# Fitting a minibinder to a HEAT repeat protein

The surface this binder covers is mostly helical, with small nonpolar patches lying beside arginine and lysine side chains. It belongs to a HEAT repeat domain-containing protein from Cyanobacteriota, of which the sequence here may be a single domain. Every structure and outcome below is computed, and nothing comes from measurement.

Target sequence: MTIVTSEEIAQFRSKLSNYPEAMKALDVIEDCEGDLEDAAISLAINAGQQPQRENSEWLDALARKCRAVICQKELRQDLLQNSYSSVFRYLIETPLLPKILVAPVLMYVVSQGVNSFCEPLDSKL

Starting minibinder, 65 residues: SGEDEEEKIYLIAMVIFLEEEKDEKEFKLKKLEEGSKEYIKIKKQYDNDKKLYDKLAKRFKKYLQ

Here is the predicted structure of the unmutated complex.
């Protein structure tokens, strides 16, 4: 279970204000009181997906599919500096996940710790 | 080139994802009664993940130095 704060939600709104998909997702995250797993399931169902896992396992697996993008050196550095716009743009242009799920995934990764999240890929490069 | 490096990163990331998925399913199978409906379902998913993992991990060796 990953709960984000109102401050974290506001930070993402500020940085991603030009992306309607992010703003819609953040509205749902706020409605779920910051519960990323519940919000992501709700967004996925509305996007026509059929989540078949427990909430916590499903969002984590979705994020791990995105390591190839998230963990690239420049994009990882952007996340570490609380700069989300570039990595968001790259992810919404990829077929890895629905656009509406990119913001929950990014917030999940930031909450887990970007370097820890990327470590399995780093050890193989 | 940058395209070869990007393809390598995507391949490695996919191999890692599949390894994590098959290992998670293997762990779940140890907690389930053999022959149960849930066991049979997860066993099939595990076998599929492992098959793809084995194929892609073999290709990954091609790119290692």
């Amino acid at each position: 279970m990953t709960i984000v704060t109102s401050e974290e939600i506001a930070q993402f709104r500020s940085k991603l204000s030009n992306y309607p998909e992010a703003m819609k997702a953040l509205d749902v995250i706020e409605d779920c009181e910051g519960d990323l797993e519940d919000a992501a399931i709700s967004l996925a169902i509305n996007a026509g997906q059929q989540p078949q896992r427990e909430n916590s396992e499903w969002l984590d697996a979705l994020a791990r599919k995105c390591r190839a993008v998230i963990c690239q050196k420049e994009l990882r550095q952007d996340l570490l500096q609380n700069s989300y716009s570039s990595v968001f743009r790259y992810l919404i242009e990829t077929p890895l996940l629905p656009k509406i799920l990119v913001a929950p995934v990014l917030m999940y990764v930031v909450s887990q710790g970007v370097n820890s999240f990327c470590e399995p890929l780093d050890s193989k490069l | 080139s940058g395209e070869d490096e990007e393809e390598k990163i995507y391949l490695i990331a996919m191999v890692i994802f599949l390894e994590e998925e098959k290992d998670e399913k293997e762990f779940k199978l140890k907690k389930l009664e053999e022959g149960s409906k849930e066991y049979i379902k997860i066993k099939k998913q595990y076998d599929n993940d492992k098959k793809l993992y084995d194929k892609l991990a073999k290709r990954f060796k091609k790119y290692l130095q």

The binder lays its first helix across this surface. Each candidate mutates the parent sequence, meaning the best design so far, and mutations always refer to the binder.

## 1. Candidate K8R+Y10W+I16V

Problem: Would K8R+Y10W+I16V make the binder better?

Solution: Probably not; it looks far worse. In the parent, Y10 rests on target A68 and V69, I16 rests on target P120, L121 and K124, and K8 has no stable partner. The candidate enlarges one nonpolar contact residue and trims another, but it has no reliable binding pose, so the contacts cannot tell us which change matters.

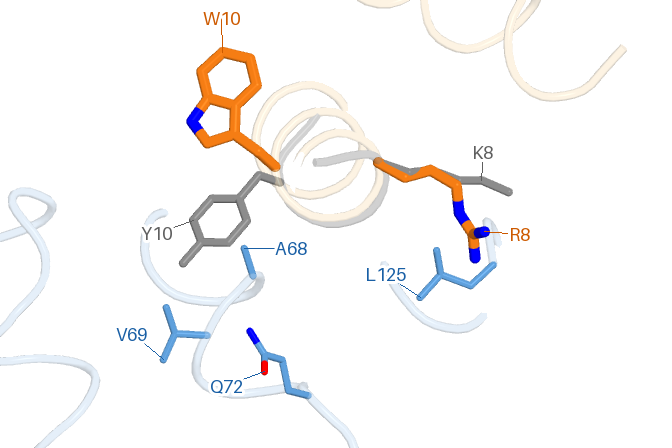
Y10W and K8R overlaid on the parent pose near target A68, V69, Q72 and L125, with old side chains gray, new ones orange and target residues blue. Throughout, dashed lines are the polar contacts of just the one model drawn; some don't hold up in repeat predictions, and the text doesn't count them.

## 2. Candidate I12L+I16R+E20Y

Problem: If I12L+I16R+E20Y were built, would it beat the parent sequence?

Solution: Probably not; it is predicted to fall far short. Binder I12 and I16 both lie against target L121 and K124, while binder E20 forms salt bridges with target R64 and R67. The candidate cannot be placed with confidence. Tyrosine gives up the negative charge, and arginine brings a positive one near a target lysine; either could hurt.

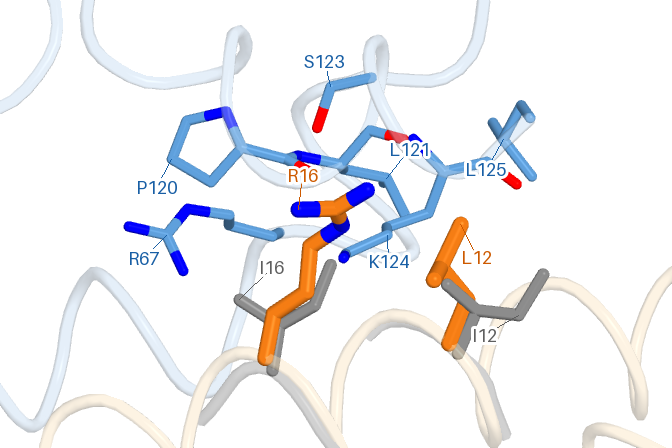
I16R and I12L overlaid on the parent pose near target R67, P120, L121 and K124.

## 3. Candidate Y10W+F17Q+K28Y

Problem: True or false: Y10W+F17Q+K28Y would boost predicted affinity.

Solution: False; predicted affinity drops sharply, and no convincing pose remains. Besides enlarging Y10, the candidate replaces the F17 ring, which covers target A61, R64 and K65, and removes the charge that pairs K28 with target E57. Arginine and lysine have long nonpolar stems, which glutamine may cover less well than a ring.

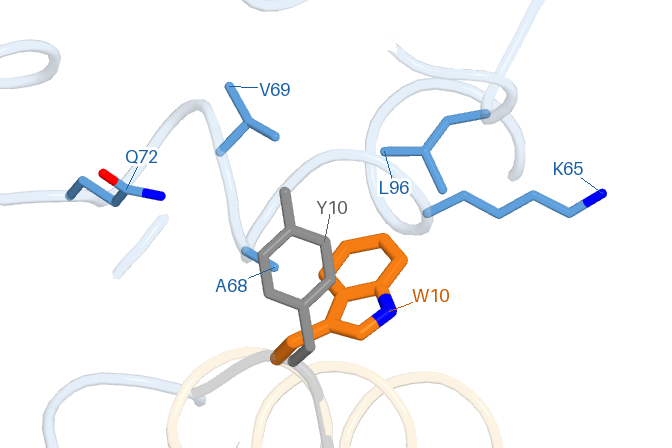
Y10W overlaid on the parent pose near target K65, A68 and V69.

## 4. Candidate I12Y+F17W+K28N

Problem: Should we expect I12Y+F17W+K28N to bind worse than the parent sequence?

Solution: Yes, it is predicted to be much worse, and its position on the target is uncertain. Larger side chains replace I12, over target L121 and K124, and F17, over target A61, R64 and K65. Crowding is plausible, though K28N also gives up the salt bridge to target E57.

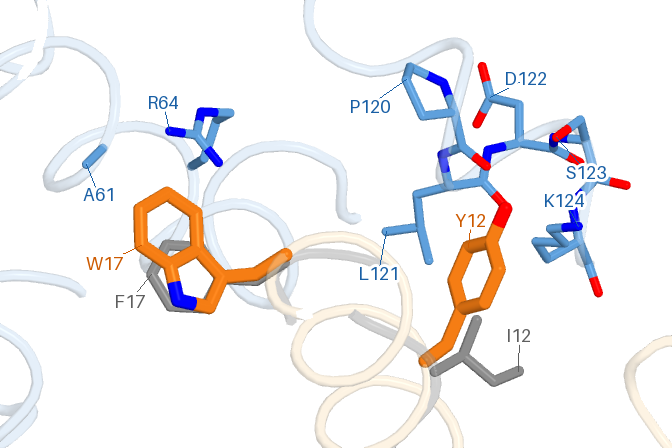
F17W and I12Y overlaid on the parent pose near target A61, R64, L121 and K124.

## 5. Candidate E6D+E20K

Problem: Would E6D+E20K bind better or worse than the parent sequence?

Solution: Far worse, by prediction, with no dependable pose. Binder E6 only grazes target Q72, and aspartate keeps its charge. E20K reverses the charge facing target R64 and R67, so repulsion there is the likelier cause, although the two mutations are not separated.

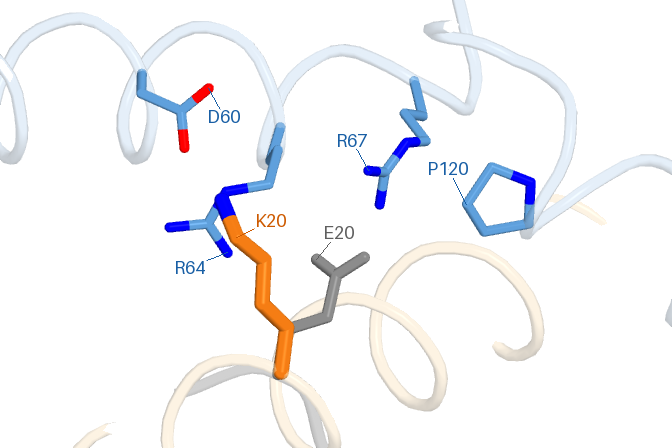
E20K overlaid on the parent pose near target D60, R64 and R67.

## 6. Candidate I9T+E24I

Problem: Would I9T+E24I improve the binder?

Solution: Probably, yes. Binder I9 sits against target A68, whereas the smaller T9 lightly brushes target A68, L121 and L125. Binder E24 lies near the similarly negative target E57, whereas neutral I24 just reaches target R64. Relief of repulsion may explain the gain, but neither mutation is tested alone. Both carry forward into the new parent sequence.

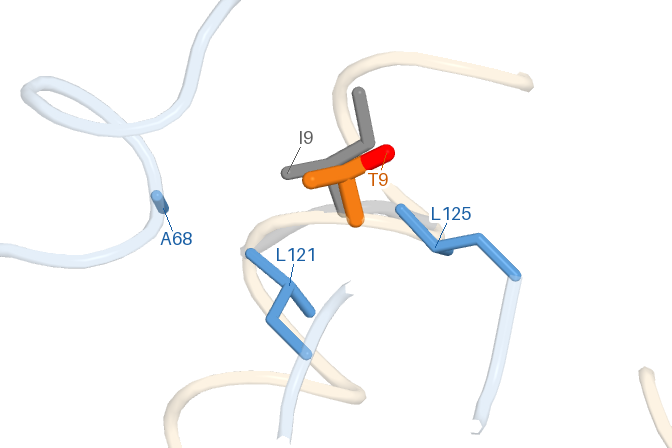
I9T beside target A68, L121 and L125.

## 7. Candidate F17S+E20K+Q45H

Problem: Assuming F17S+E20K+Q45H were made, would it outdo the parent sequence?

Solution: Probably not; it is expected to trail badly. Binder Q45, on the second helix, only skims target Q52, but F17 and E20 both engage target R64, one by packing and one by charge. Removing the ring while reversing the charge may be why no credible pose emerges.

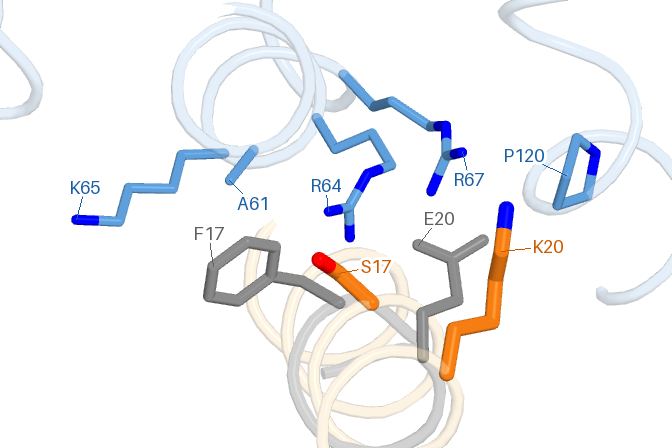
F17S and E20K overlaid on the parent pose near target A61, R64, K65 and R67.

## 8. Candidate Q45E+K51I

Problem: True or false: Q45E+K51I would raise predicted affinity.

Solution: False; computed affinity stays about level. Q45E loses a faint contact with target Q52, and binder position 51 has no lasting partner as either lysine or isoleucine. These second-helix positions seem to contribute little, and the parent sequence stays.

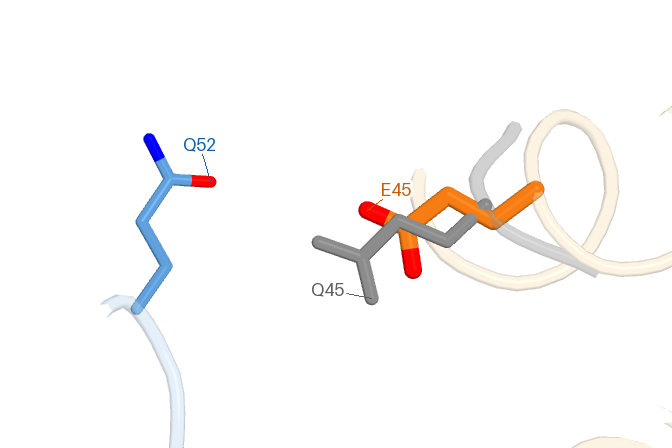
Q45E beside target Q52.

## 9. Candidate F17I+E20V

Problem: In deciding what to keep, should we expect F17I+E20V to bind worse than the parent sequence?

Solution: Yes, far worse in the prediction, which offers no trustworthy pose. Isoleucine is nonpolar but lacks the flat face that F17 presents to target A61, R64 and K65. Valine cannot form the salt bridges to target R64 and R67. Hydrophobicity alone appears insufficient here.

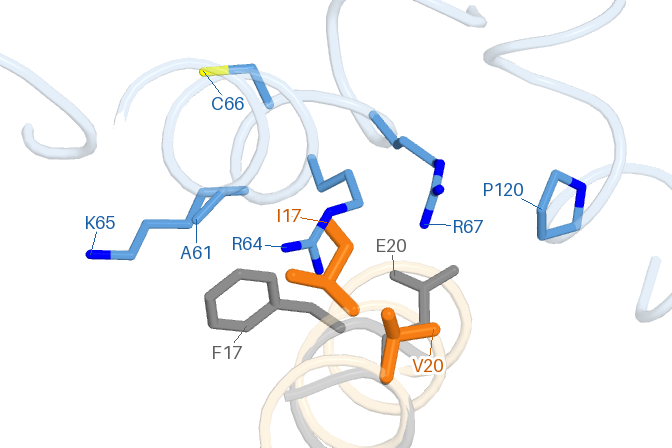
E20V and F17I overlaid on the parent pose near target A61, R64, K65 and R67.

## 10. Candidate I16V+F17D+E21S

Problem: Would I16V+F17D+E21S hold the target more or less tightly than the parent sequence?

Solution: Much less tightly, by prediction, and its placement is unresolved. I16V shortens a side chain over target P120, L121 and K124, F17D removes the ring, and E21S removes a salt bridge partner of target R64. Aspartate might seem a good match for target R64 and K65, but it apparently cannot offset these losses.

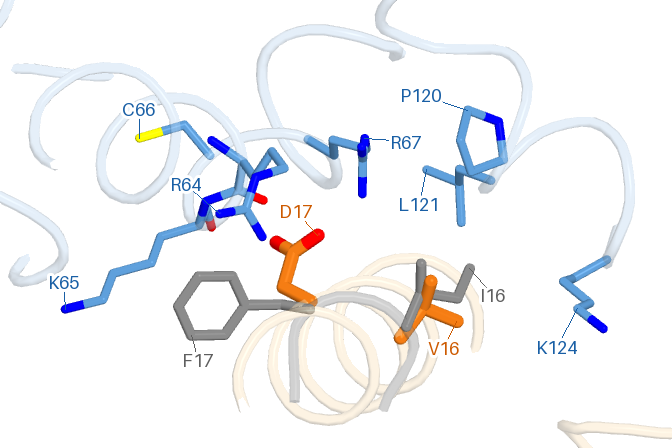
F17D and I16V overlaid on the parent pose near target R64, K65, P120 and L121.

## 11. Candidate A13S+E20S+K28A

Problem: Would A13S+E20S+K28A make a better binder?

Solution: Probably not; it looks much worse and lacks a well-defined pose. Binder K28 has no persistent contact in this parent. A13S adds a hydroxyl against nonpolar target A68 and L121, and E20S takes away the charge paired with target R64 and R67. Either could be costly.

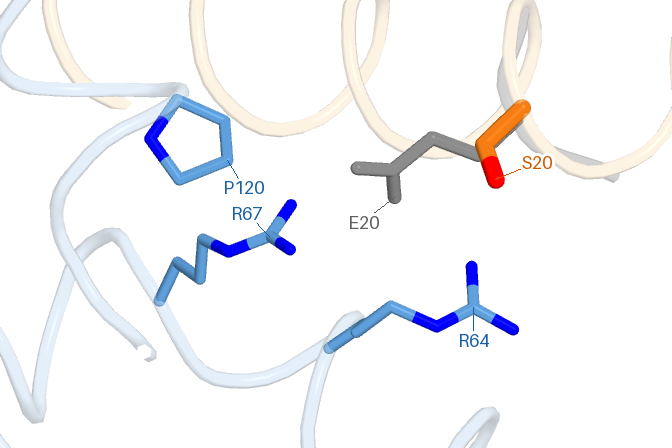
E20S overlaid on the parent pose near target R64, R67 and P120.

## 12. Candidate V15L+I16V+Y46K

Problem: If V15L+I16V+Y46K were built, would it beat the parent sequence?

Solution: Most likely, yes; predicted binding improves. Binder V16 keeps target P120 and K124 but leaves L121, while binder I12 gains target L125. Binder positions 15 and 46 have no stable target contact before or after. The helix may settle more snugly, though the contacts do not single out a cause. All three mutations join the parent sequence.

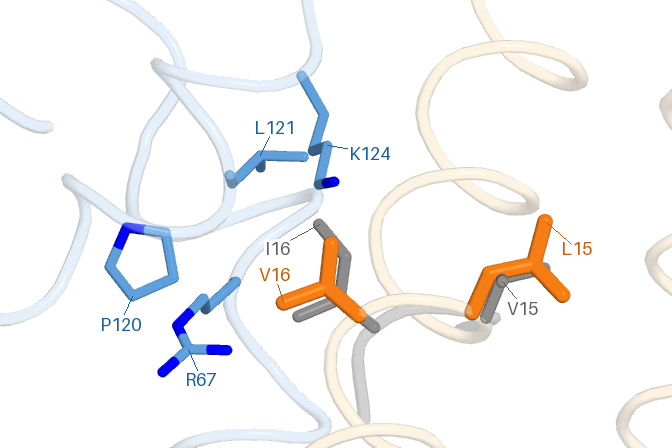
I16V and V15L with target R67, P120, L121 and K124.

## 13. Candidate D4E+E6M

Problem: True or false: D4E+E6M would increase predicted affinity.

Solution: False; modelled affinity goes down. Binder position 4 stays free, but M6, unlike E6, settles on target E93, T94 and P95. The pose shifts, with T9 hydrogen bonding to target Y90 and Y10 meeting target P95. Meanwhile, I12 loses target L121 and L125, and A13 loses target A68. The new contacts seem not to repay the lost ones.

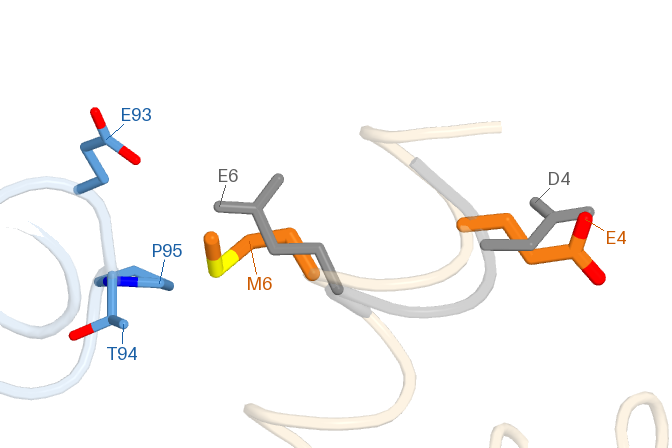
E6M and D4E with target E93, T94 and P95, the parent overlaid on the new pose.

## 14. Candidate Y10W+K62P

Problem: Should Y10W+K62P be expected to bind worse than the parent sequence?

Solution: No, it is predicted to be about the same. Binder W10 rests on target A68, which Y10 only grazes in this parent. Proline can disrupt a helix, but position 62 lies near the binder's end and holds no target residue either way. The fuller contact brings no net gain, and neither mutation is kept.

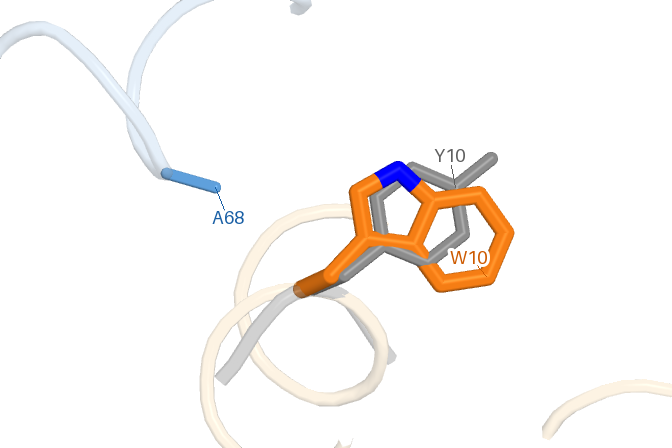
Y10W beside target A68.

## 15. Candidate K22M+K50Q

Problem: Would K22M+K50Q bind better or worse than the parent sequence?

Solution: Worse, according to the prediction. The binder loses two positive charges and adopts a different pose. Neither position steadily touches the target before or after, so direct contacts do not explain the result.

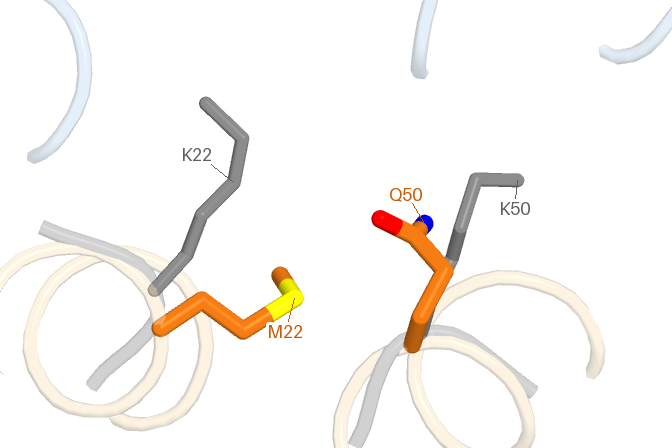
K22M and K50Q with the parent overlaid on the new pose and no target residue close enough to draw.

## 16. Candidate E6M+Q45E+K51I

Problem: Would E6M+Q45E+K51I improve the binder?

Solution: Probably not; it looks worse. Binder M6 finds target T94, E45 lets go of target Q52, and position 51 stays free. As the pose shifts, binder Y10, A13 and M14 gain target P95, L96 and K65, respectively. Again I12 loses target L121 and L125, and A13 loses target A68. Both E6M candidates share these losses, and Q45E+K51I is about neutral in an earlier parent, suggesting that methionine draws the helix out of place.

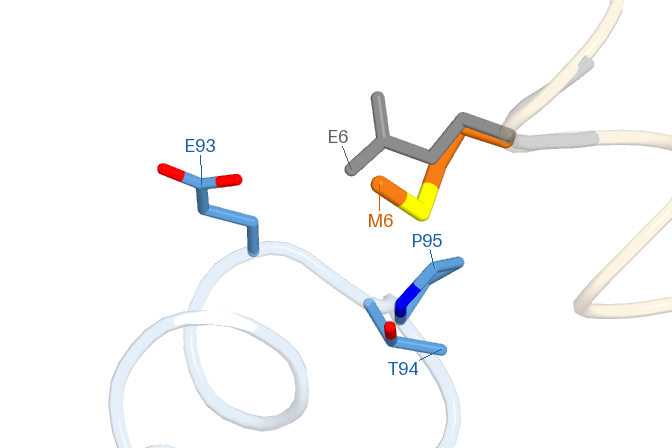
E6M with target E93, T94 and P95, the parent overlaid on the new pose.

## The resulting design

The best design is candidate 12, which carries I9T+V15L+I16V+E24I+Y46K relative to the start. It is predicted to bind far better than the starting design, with a confidently modelled interface.

Final sequence: SGEDEEEKTYLIAMLVFLEEEKDIKEFKLKKLEEGSKEYIKIKKQKDNDKKLYDKLAKRFKKYLQ

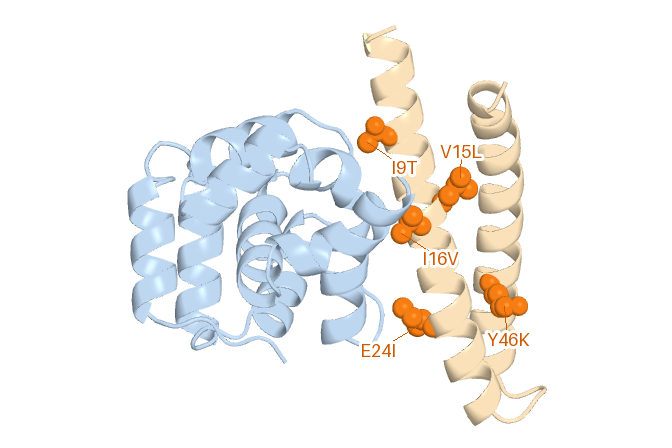
The final complex, with the target pale blue, the binder pale orange and side chains that differ from the start as orange spheres.

## What this target wants

The predictions favor a compact nonpolar stripe along the binder's first helix: I12 on target L121 and L125, little A13 on target A68 and L121, and V16 on target P120 and K124. The phenyl ring of F17 extends it over target A61, R64 and K65.

Beside that stripe, they favor complementary charges. Binder E20 pairs with target R64 and R67, E21 with target R64, and K28 with target E57, while K41 on the second helix hydrogen bonds to target Q52. A neutral residue at binder position 24 may also help by avoiding repulsion from target E57.

The predictions argue against replacing binder F17 or E20: every candidate that does so fares far worse, although each also carries other mutations. They also disfavor methionine at binder position 6, which appears to win contacts around target T94 at the expense of the central nonpolar packing.